# Tuning a minibinder against the antitoxin MqsA

The target was a bacterial type II antitoxin of the MqsA family, and the binder an 85-residue miniprotein. Every structure described here is a computational estimate, as is every gain, loss or neutral effect; nothing was measured.

Target sequence: MKCPLCGKGTLVPEVREETCEYLGKSINIQMPGKYCSSCGDGIFSTSETEYYLETVKAFRAQVDSEPLPPAAIRKVRKRLKLTQKRAGEIFGGGIRAFSQYERGITRPGKAADTLLRLLDRHPELLKEVAN

Starting design: GESYLIMFTDPDGDRLSFHLDVDGLEISVYRRPADDPDRDLEVPADQLSPEDMAKILRILRAILPEEAFRRVLAALRERGVEVRQ

A model of the two together, with the target as the first chain:
């Protein structure tokens, strides 16, 4: 089938590698679909879409079952635009906590770890706890 | 119900995924930034550039029945997406 967008390529059944990254971890997904031979965009059927979404969901669940690595904690804090002192006030543990978390000396407790993940996905909620 | 996924890389290098569930008219867009790929998050559909949205609509018009395509256009307009046809 001729590519509907570029008109130059053909949509070809193919398996290509799609990379998914999450909290400093990555997985390569062998993703079947129809890909344009010219522009490289992909169109995926219902079953291919379900395969992709379930694979990503399982990968993210596995990463979420593990504690945040120190580098990921620093990334999340910086994305939220918080100093280490302010993060310690919001997430608990005091003004030195995030220095220790980010150096790998101590780990945040489960509640702080969970709240970091939640606010990283929903940064607009920071105003509810930082005000 | 029928589901479709369209994936492409925009000019900035960000990876975009457009998800459509036809029966429920559920539309989700995810963007993975090239400079921070850990932040692959859902974004509002109206954050897509007009060029990227036009690309999606051309594909959807080619694969959907006319009535379903019109329903998708209406759903996008309700989400604040400018659609020029």

The starting design laid its first strand along target G42 to T46, pairing backbone to backbone, with binder L5 and M7 resting on target F44 and Y52. Binder R15 formed a salt bridge with target E18, and the binder's first helix covered target P4, L5 and I43. A charged binder loop, D36 to R39, reached target K75, R79 and D120.

Each trial modified the best design so far, the incumbent. Residues belong to the binder unless identified as the target's.

## Trial 1

Introduced together, S3->Y, L5->F and I59->M produced a predicted loss in binding. S3 and L5 had paired with the target backbone, and I59 had rested on target I43. The variant could not be placed reliably. Larger side chains may have crowded the strand pairing, but no single mutation can be blamed.

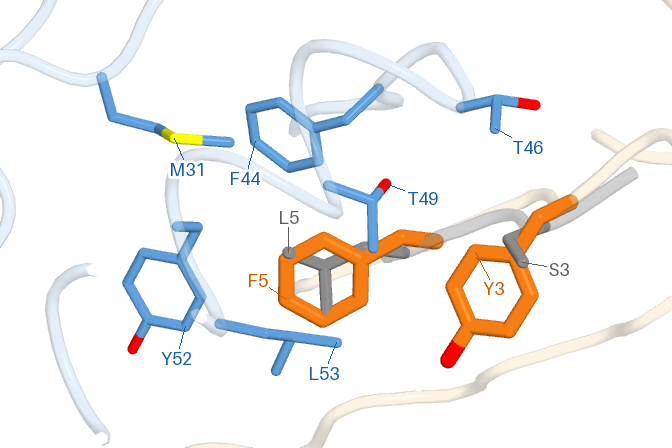
L5->F and S3->Y near target F44, T46, T49 and Y52, with old side chains gray, new ones orange and target residues blue. These views use one predicted model apiece and draw its polar contacts as dashes; a bond that most other predictions lack is treated as absent in the text.

## Trial 2

The Y4->R variant had higher predicted affinity and became the incumbent. The tyrosine had only grazed target F44 and T49, whereas arginine hydrogen-bonded to the backbone of target F44 and lay against target S45. A flexible hydrogen-bond donor apparently suited this polar edge, even though S3 lost its backbone pairing with target T46.

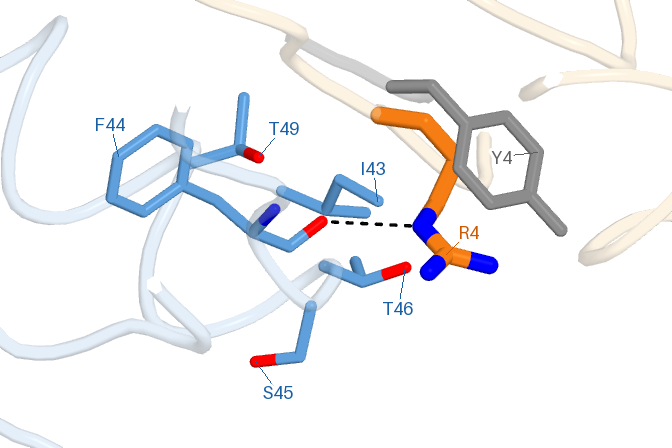
Y4->R beside target F44, S45, T46 and T49.

## Trial 3

When L5->Y was introduced, predicted binding declined sharply. Leucine had nestled among target F44, T49 and Y52 while its backbone paired with target F44; with tyrosine, no dependable binding mode emerged. The site probably cannot accommodate a large ring with a polar tip without disturbing the strand.

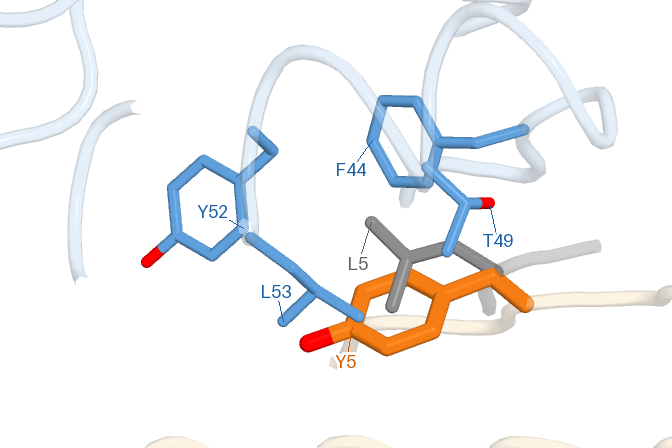
L5->Y among target F44, T49, Y52 and L53.

## Trial 4

With K55->F, the binder was expected to bind less tightly. Both side chains lay against target L5, so the ring found no new partner. D38 also came close to the like-charged target E21. Losing a positive charge near target D41, the lysine's partner in the starting design, may have mattered, but the contacts do not settle it.

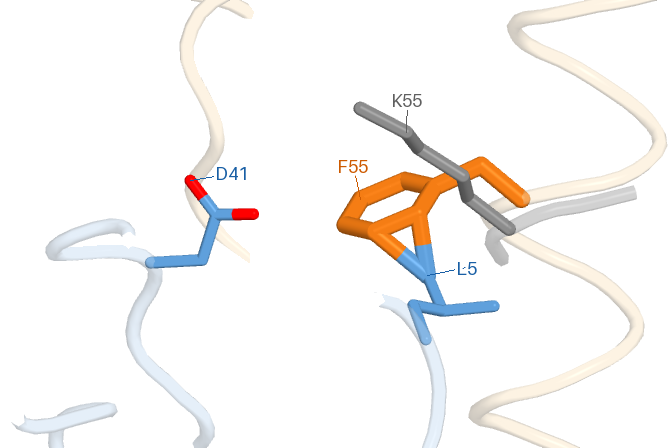
K55->F near target L5 and D41.

## Trial 5

Engineered into the incumbent, M7->R loosened predicted binding. Arginine kept methionine's backbone pairing with target G42 and its contact with target F44 and Y52, adding a salt bridge to target E18 and a hydrogen bond to target Y52. However, L5 lost touch with target Y52, and D38 with the backbone of target G24. The new polar bonds probably did not repay the cost of putting a charge into an aromatic patch.

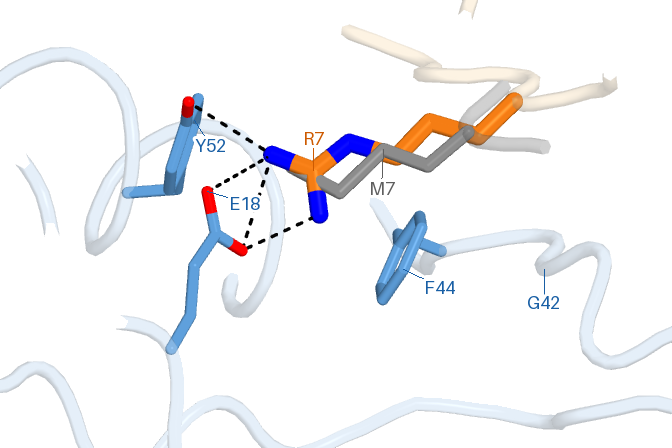
M7->R with target E18, G42, F44 and Y52.

## Trial 6

As a result of T9->S, D40->Y and R58->Y, predicted affinity decreased. Position 9 kept its backbone hydrogen bond to target D41, and position 40 still only brushed target R60. Y58 leaned on target P4 but gave up arginine's hydrogen bonds to the backbone of target P4 and L5, while R39 lost its salt bridge to target D120. Those polar losses are plausible causes, though the mutations cannot be separated.

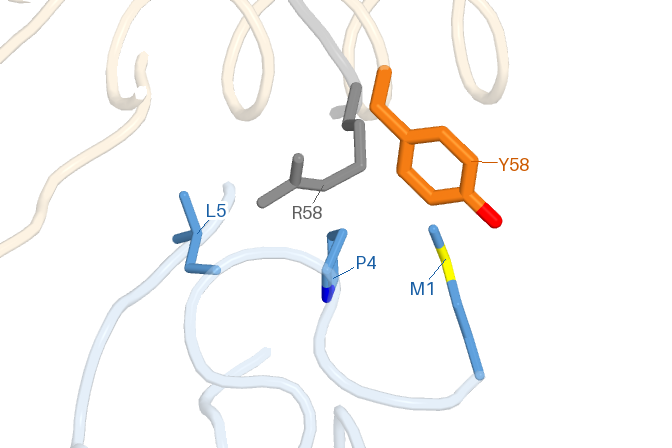
R58->Y beside target M1, P4 and L5.

## Trial 7

Introduced into the incumbent, M7->R and D38->N produced a large predicted loss in binding. R7 behaved as in trial 5. D38 had bridged to target R79 and hydrogen-bonded to the backbone of target Y22, L23 and G24; asparagine gave these up and settled against target E21, which P37 no longer touched. Since M7->R alone had cost less, the loop probably depended on the aspartate's charge.

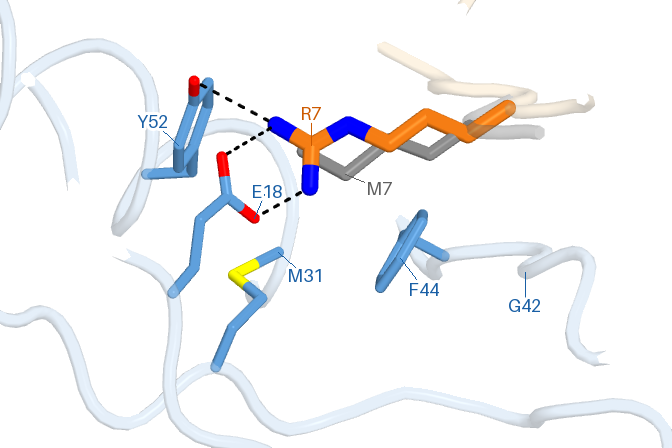
M7->R near target E18, M31, F44 and Y52.

## Trial 8

The variant with S3->L, M7->Y and R15->V had far lower predicted affinity. No convincing complex was obtained. The mutations removed a small polar residue beside target T46, put a rigid ring against target F44 and Y52, and took away R15's salt bridge to target E18. Any of these could have contributed.

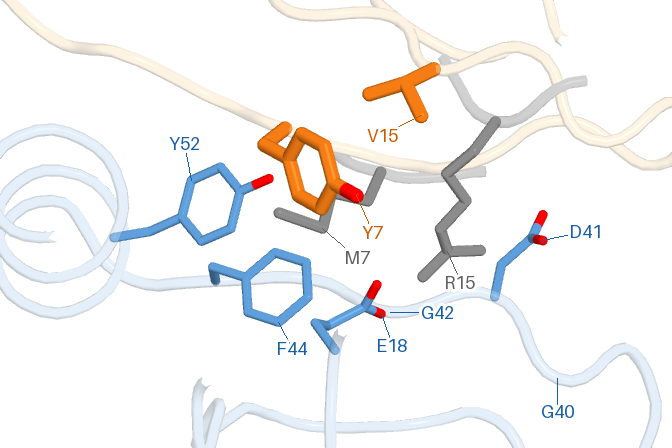
M7->Y and R15->V near target E18, D41, F44 and Y52.

## Trial 9

When E42->P and I59->A were introduced, predicted binding improved, and both were carried forward. Position 42 had no stable target contact before or after. Isoleucine had touched target P4, L5 and I43, and alanine kept only target L5, but I6 now reached target L5 and R58 rested on target P4. The smaller residue may have let the helix settle, or proline may have stiffened its strand.

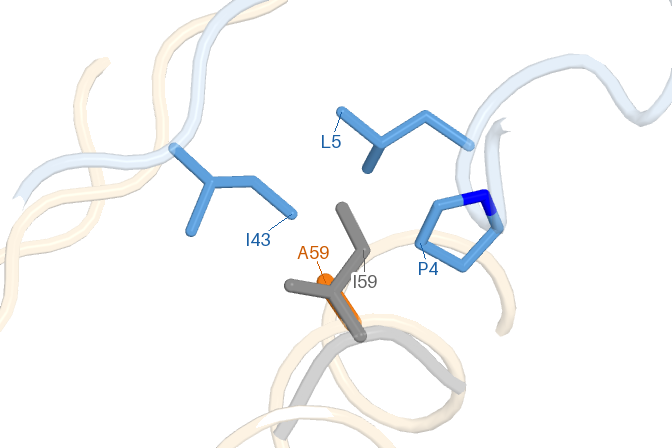
I59->A facing target P4, L5 and I43.

## Trial 10

With R70->Q, the binder was expected to bind about as tightly, so the incumbent stayed. Neither residue, on the second helix, engaged the target, which probably explains why the lost charge mattered little.

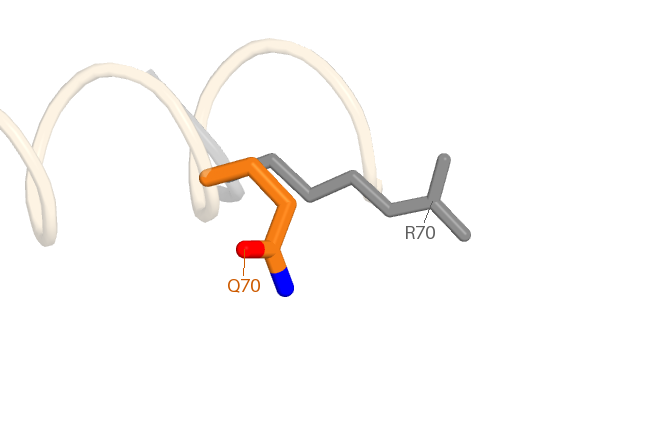
R70->Q, with no target residue close enough to draw.

## Trial 11

Engineered into the incumbent, L5->H and R39->Y greatly loosened predicted binding. The complex could not be modelled with confidence. A polar ring had replaced the leucine lying on target F44 and Y52, and tyrosine could not reproduce R39's salt bridge to target D120. The result echoed the earlier rings at position 5, although either mutation might be responsible.

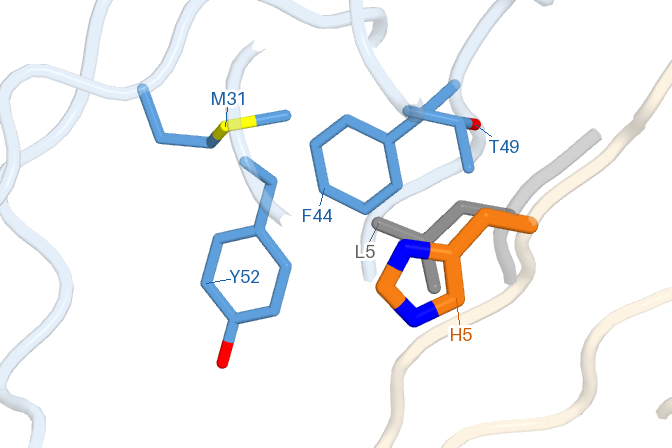
L5->H among target M31, F44, T49 and Y52.

## Trial 12

As a result of G1->A, S3->D and D38->A, predicted affinity decreased. Position 1 remained marginal. D3 touched target T49 and L53 but lost backbone pairing with target T46 and brought a negative charge near target E50. R4 exchanged a hydrogen bond to target T46 for contact with target S45. A38 lost the salt bridges to target K75 and R79 and the bonds to the backbone of target L23 and G24. Both charge changes looked unfavorable, though their shares are unknown.

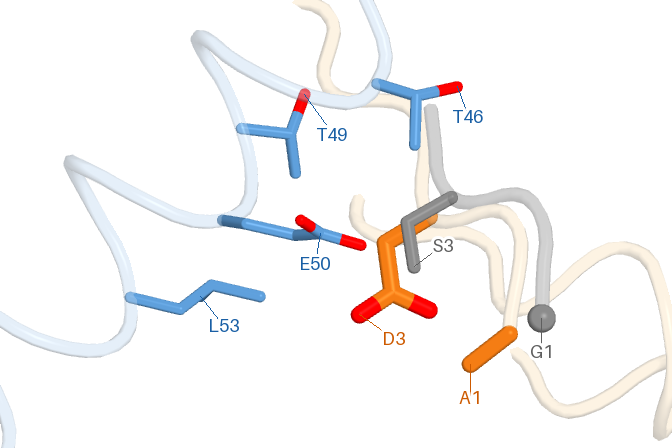
S3->D and G1->A near target T46, T49, E50 and L53.

## Trial 13

Introduced together, S3->Q, Y30->E and L73->V produced a predicted gain in binding, giving a new incumbent. Q3 preserved serine's contacts with target T46 and T49, and position 73 stayed clear of the target. Y30 had had no steady partner, whereas glutamate formed salt bridges with target R60 and R121. That charge pairing is the likeliest explanation, but it was never tested alone.

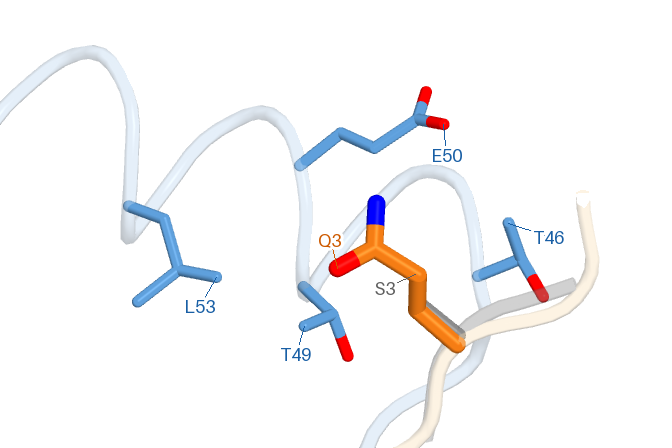
S3->Q beside target T46, T49, E50 and L53.

## Trial 14

The D46->S variant had similar predicted affinity and was not kept. This loop position had no lasting target contact with either side chain. D38 came close to the like-charged target E21, at no evident cost.

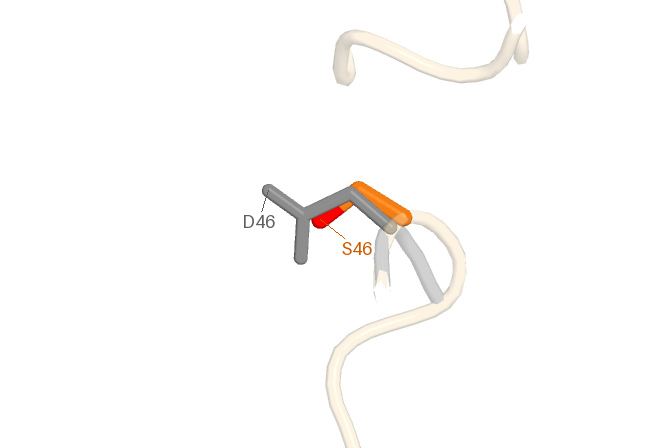
D46->S, with no target residue in drawing range.

## Trial 15

When L16->I and V83->I were introduced, predicted binding held steady, and the incumbent stood. Both were conservative hydrophobic swaps, on the second strand and near the C-terminus, and neither position engaged the target.

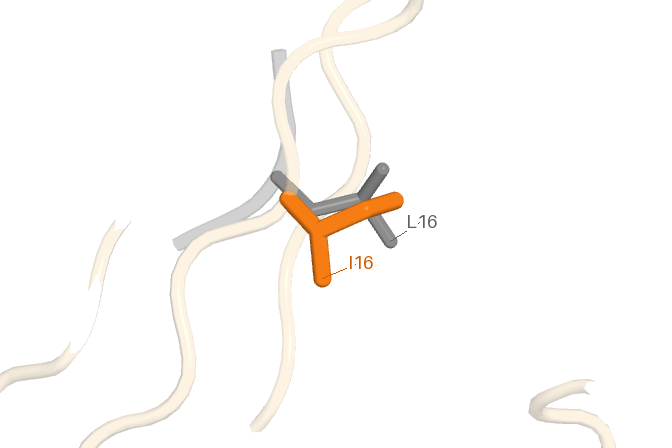
L16->I, with no target residue near enough to show.

## Trial 16

With I6->L and I63->L, the binder was expected to bind about as tightly, and neither was retained. Position 6 shifted from target L5 to target I43, which position 63 continued to touch. Q3 gained contact with target T46 and A59 with target P4, while R4 lost its hydrogen bond to the former and R58 its packing on the latter. This hydrophobic surface seemed to accept either isomer.

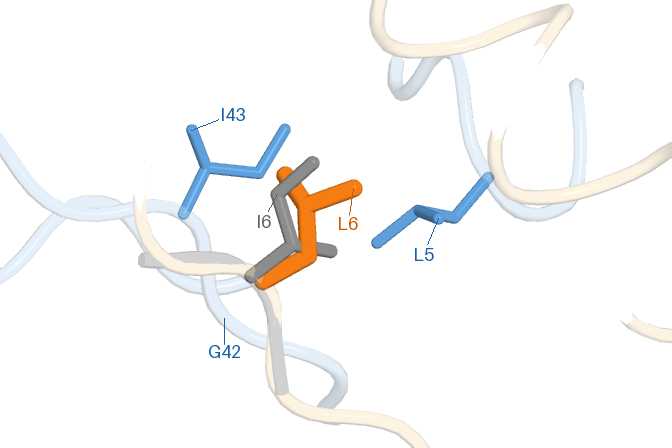
I6->L near target L5, G42 and I43.

## Trial 17

Engineered into the incumbent, D36->E tightened predicted binding and was carried forward. Aspartate had formed salt bridges with target K75 and R79, yet glutamate hardly reached target R79. D38 also lost contact with target Y22 and G24, while P42 came to rest on target H122. The loop may have repositioned favorably, but the contacts do not explain the gain well.

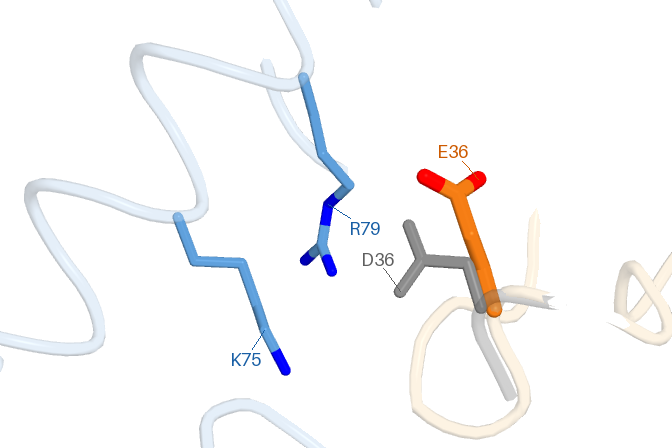
D36->E near target K75 and R79.

## Trial 18

As a result of E78->A, predicted affinity held, leaving the incumbent unchanged. Like position 70, this site on the second helix had no regular target partner, so removing its charge apparently made little difference.

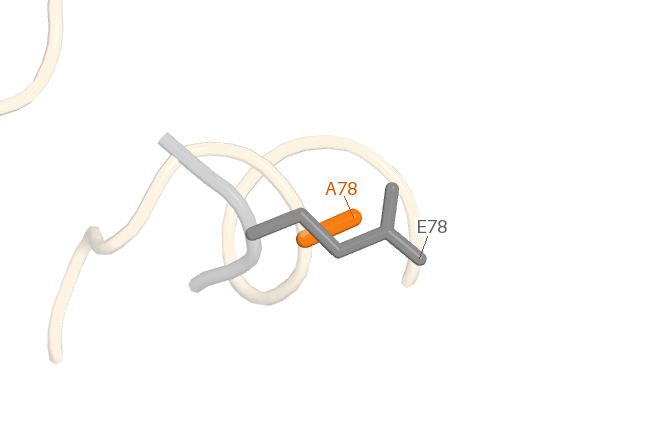
E78->A, with no target residue close enough to appear.

## Trial 19

Introduced into the incumbent, L5->Q, M7->L and D40->Q produced a large predicted loss in binding. Q5 kept leucine's contacts but placed a polar amide against target F44 and Y52. L7 stayed on target F44 but no longer reached target Y52. Q40 reduced the salt bridge with target R60 to a hydrogen bond. The strand pairing survived, so poorer side-chain chemistry was the probable cause, though no mutation was isolated.

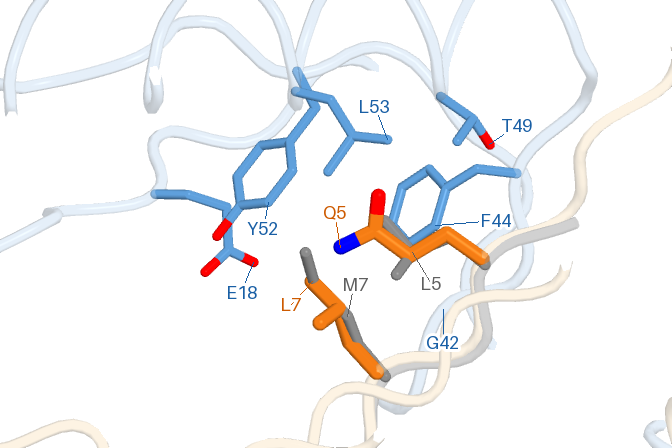
L5->Q and M7->L against target F44, T49 and Y52.

## The final design

The best design came from trial 17 and carried S3->Q, Y4->R, Y30->E, D36->E, E42->P, I59->A and L73->V. It was predicted to bind far better than the start, with a confidently modelled interface.

Final sequence: GEQRLIMFTDPDGDRLSFHLDVDGLEISVERRPADEPDRDLPVPADQLSPEDMAKILRALRAILPEEAFRRVVAALRERGVEVRQ

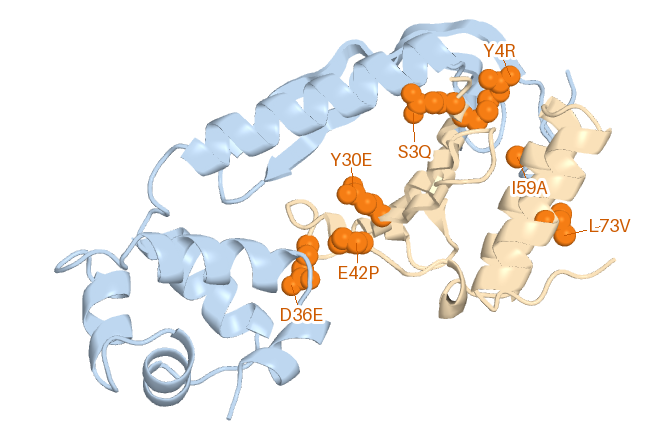
The final complex, with the target pale blue, the binder pale orange and the side chains that differ from the start as orange spheres.

## What this target wants

The predictions favor a binder strand paired with target G42 to T46, presenting nonpolar, non-aromatic side chains to target F44 and Y52. Every variant that replaced L5 or M7 fared worse, although only L5->Y and M7->R were tested alone. Arginine was preferred to tyrosine at position 4, and neutral polar serine or glutamine suited position 3.

Around that strand, the models favor complementary charges: D38 for target K75 and R79, E30 and D40 for target R60 and R121, R15 for target E18, and R39 for target D120. Much of this evidence came from combined mutations. At position 36, glutamate was preferred despite making fewer salt bridges.

Over target P4, L5 and I43, the best design used aliphatic residues, including a small A59, with R58 bonding to the target backbone. The predictions argue against rings or polar groups at position 5, a charge at 7, an acid near target E50, phenylalanine at 55, and neutralizing D38.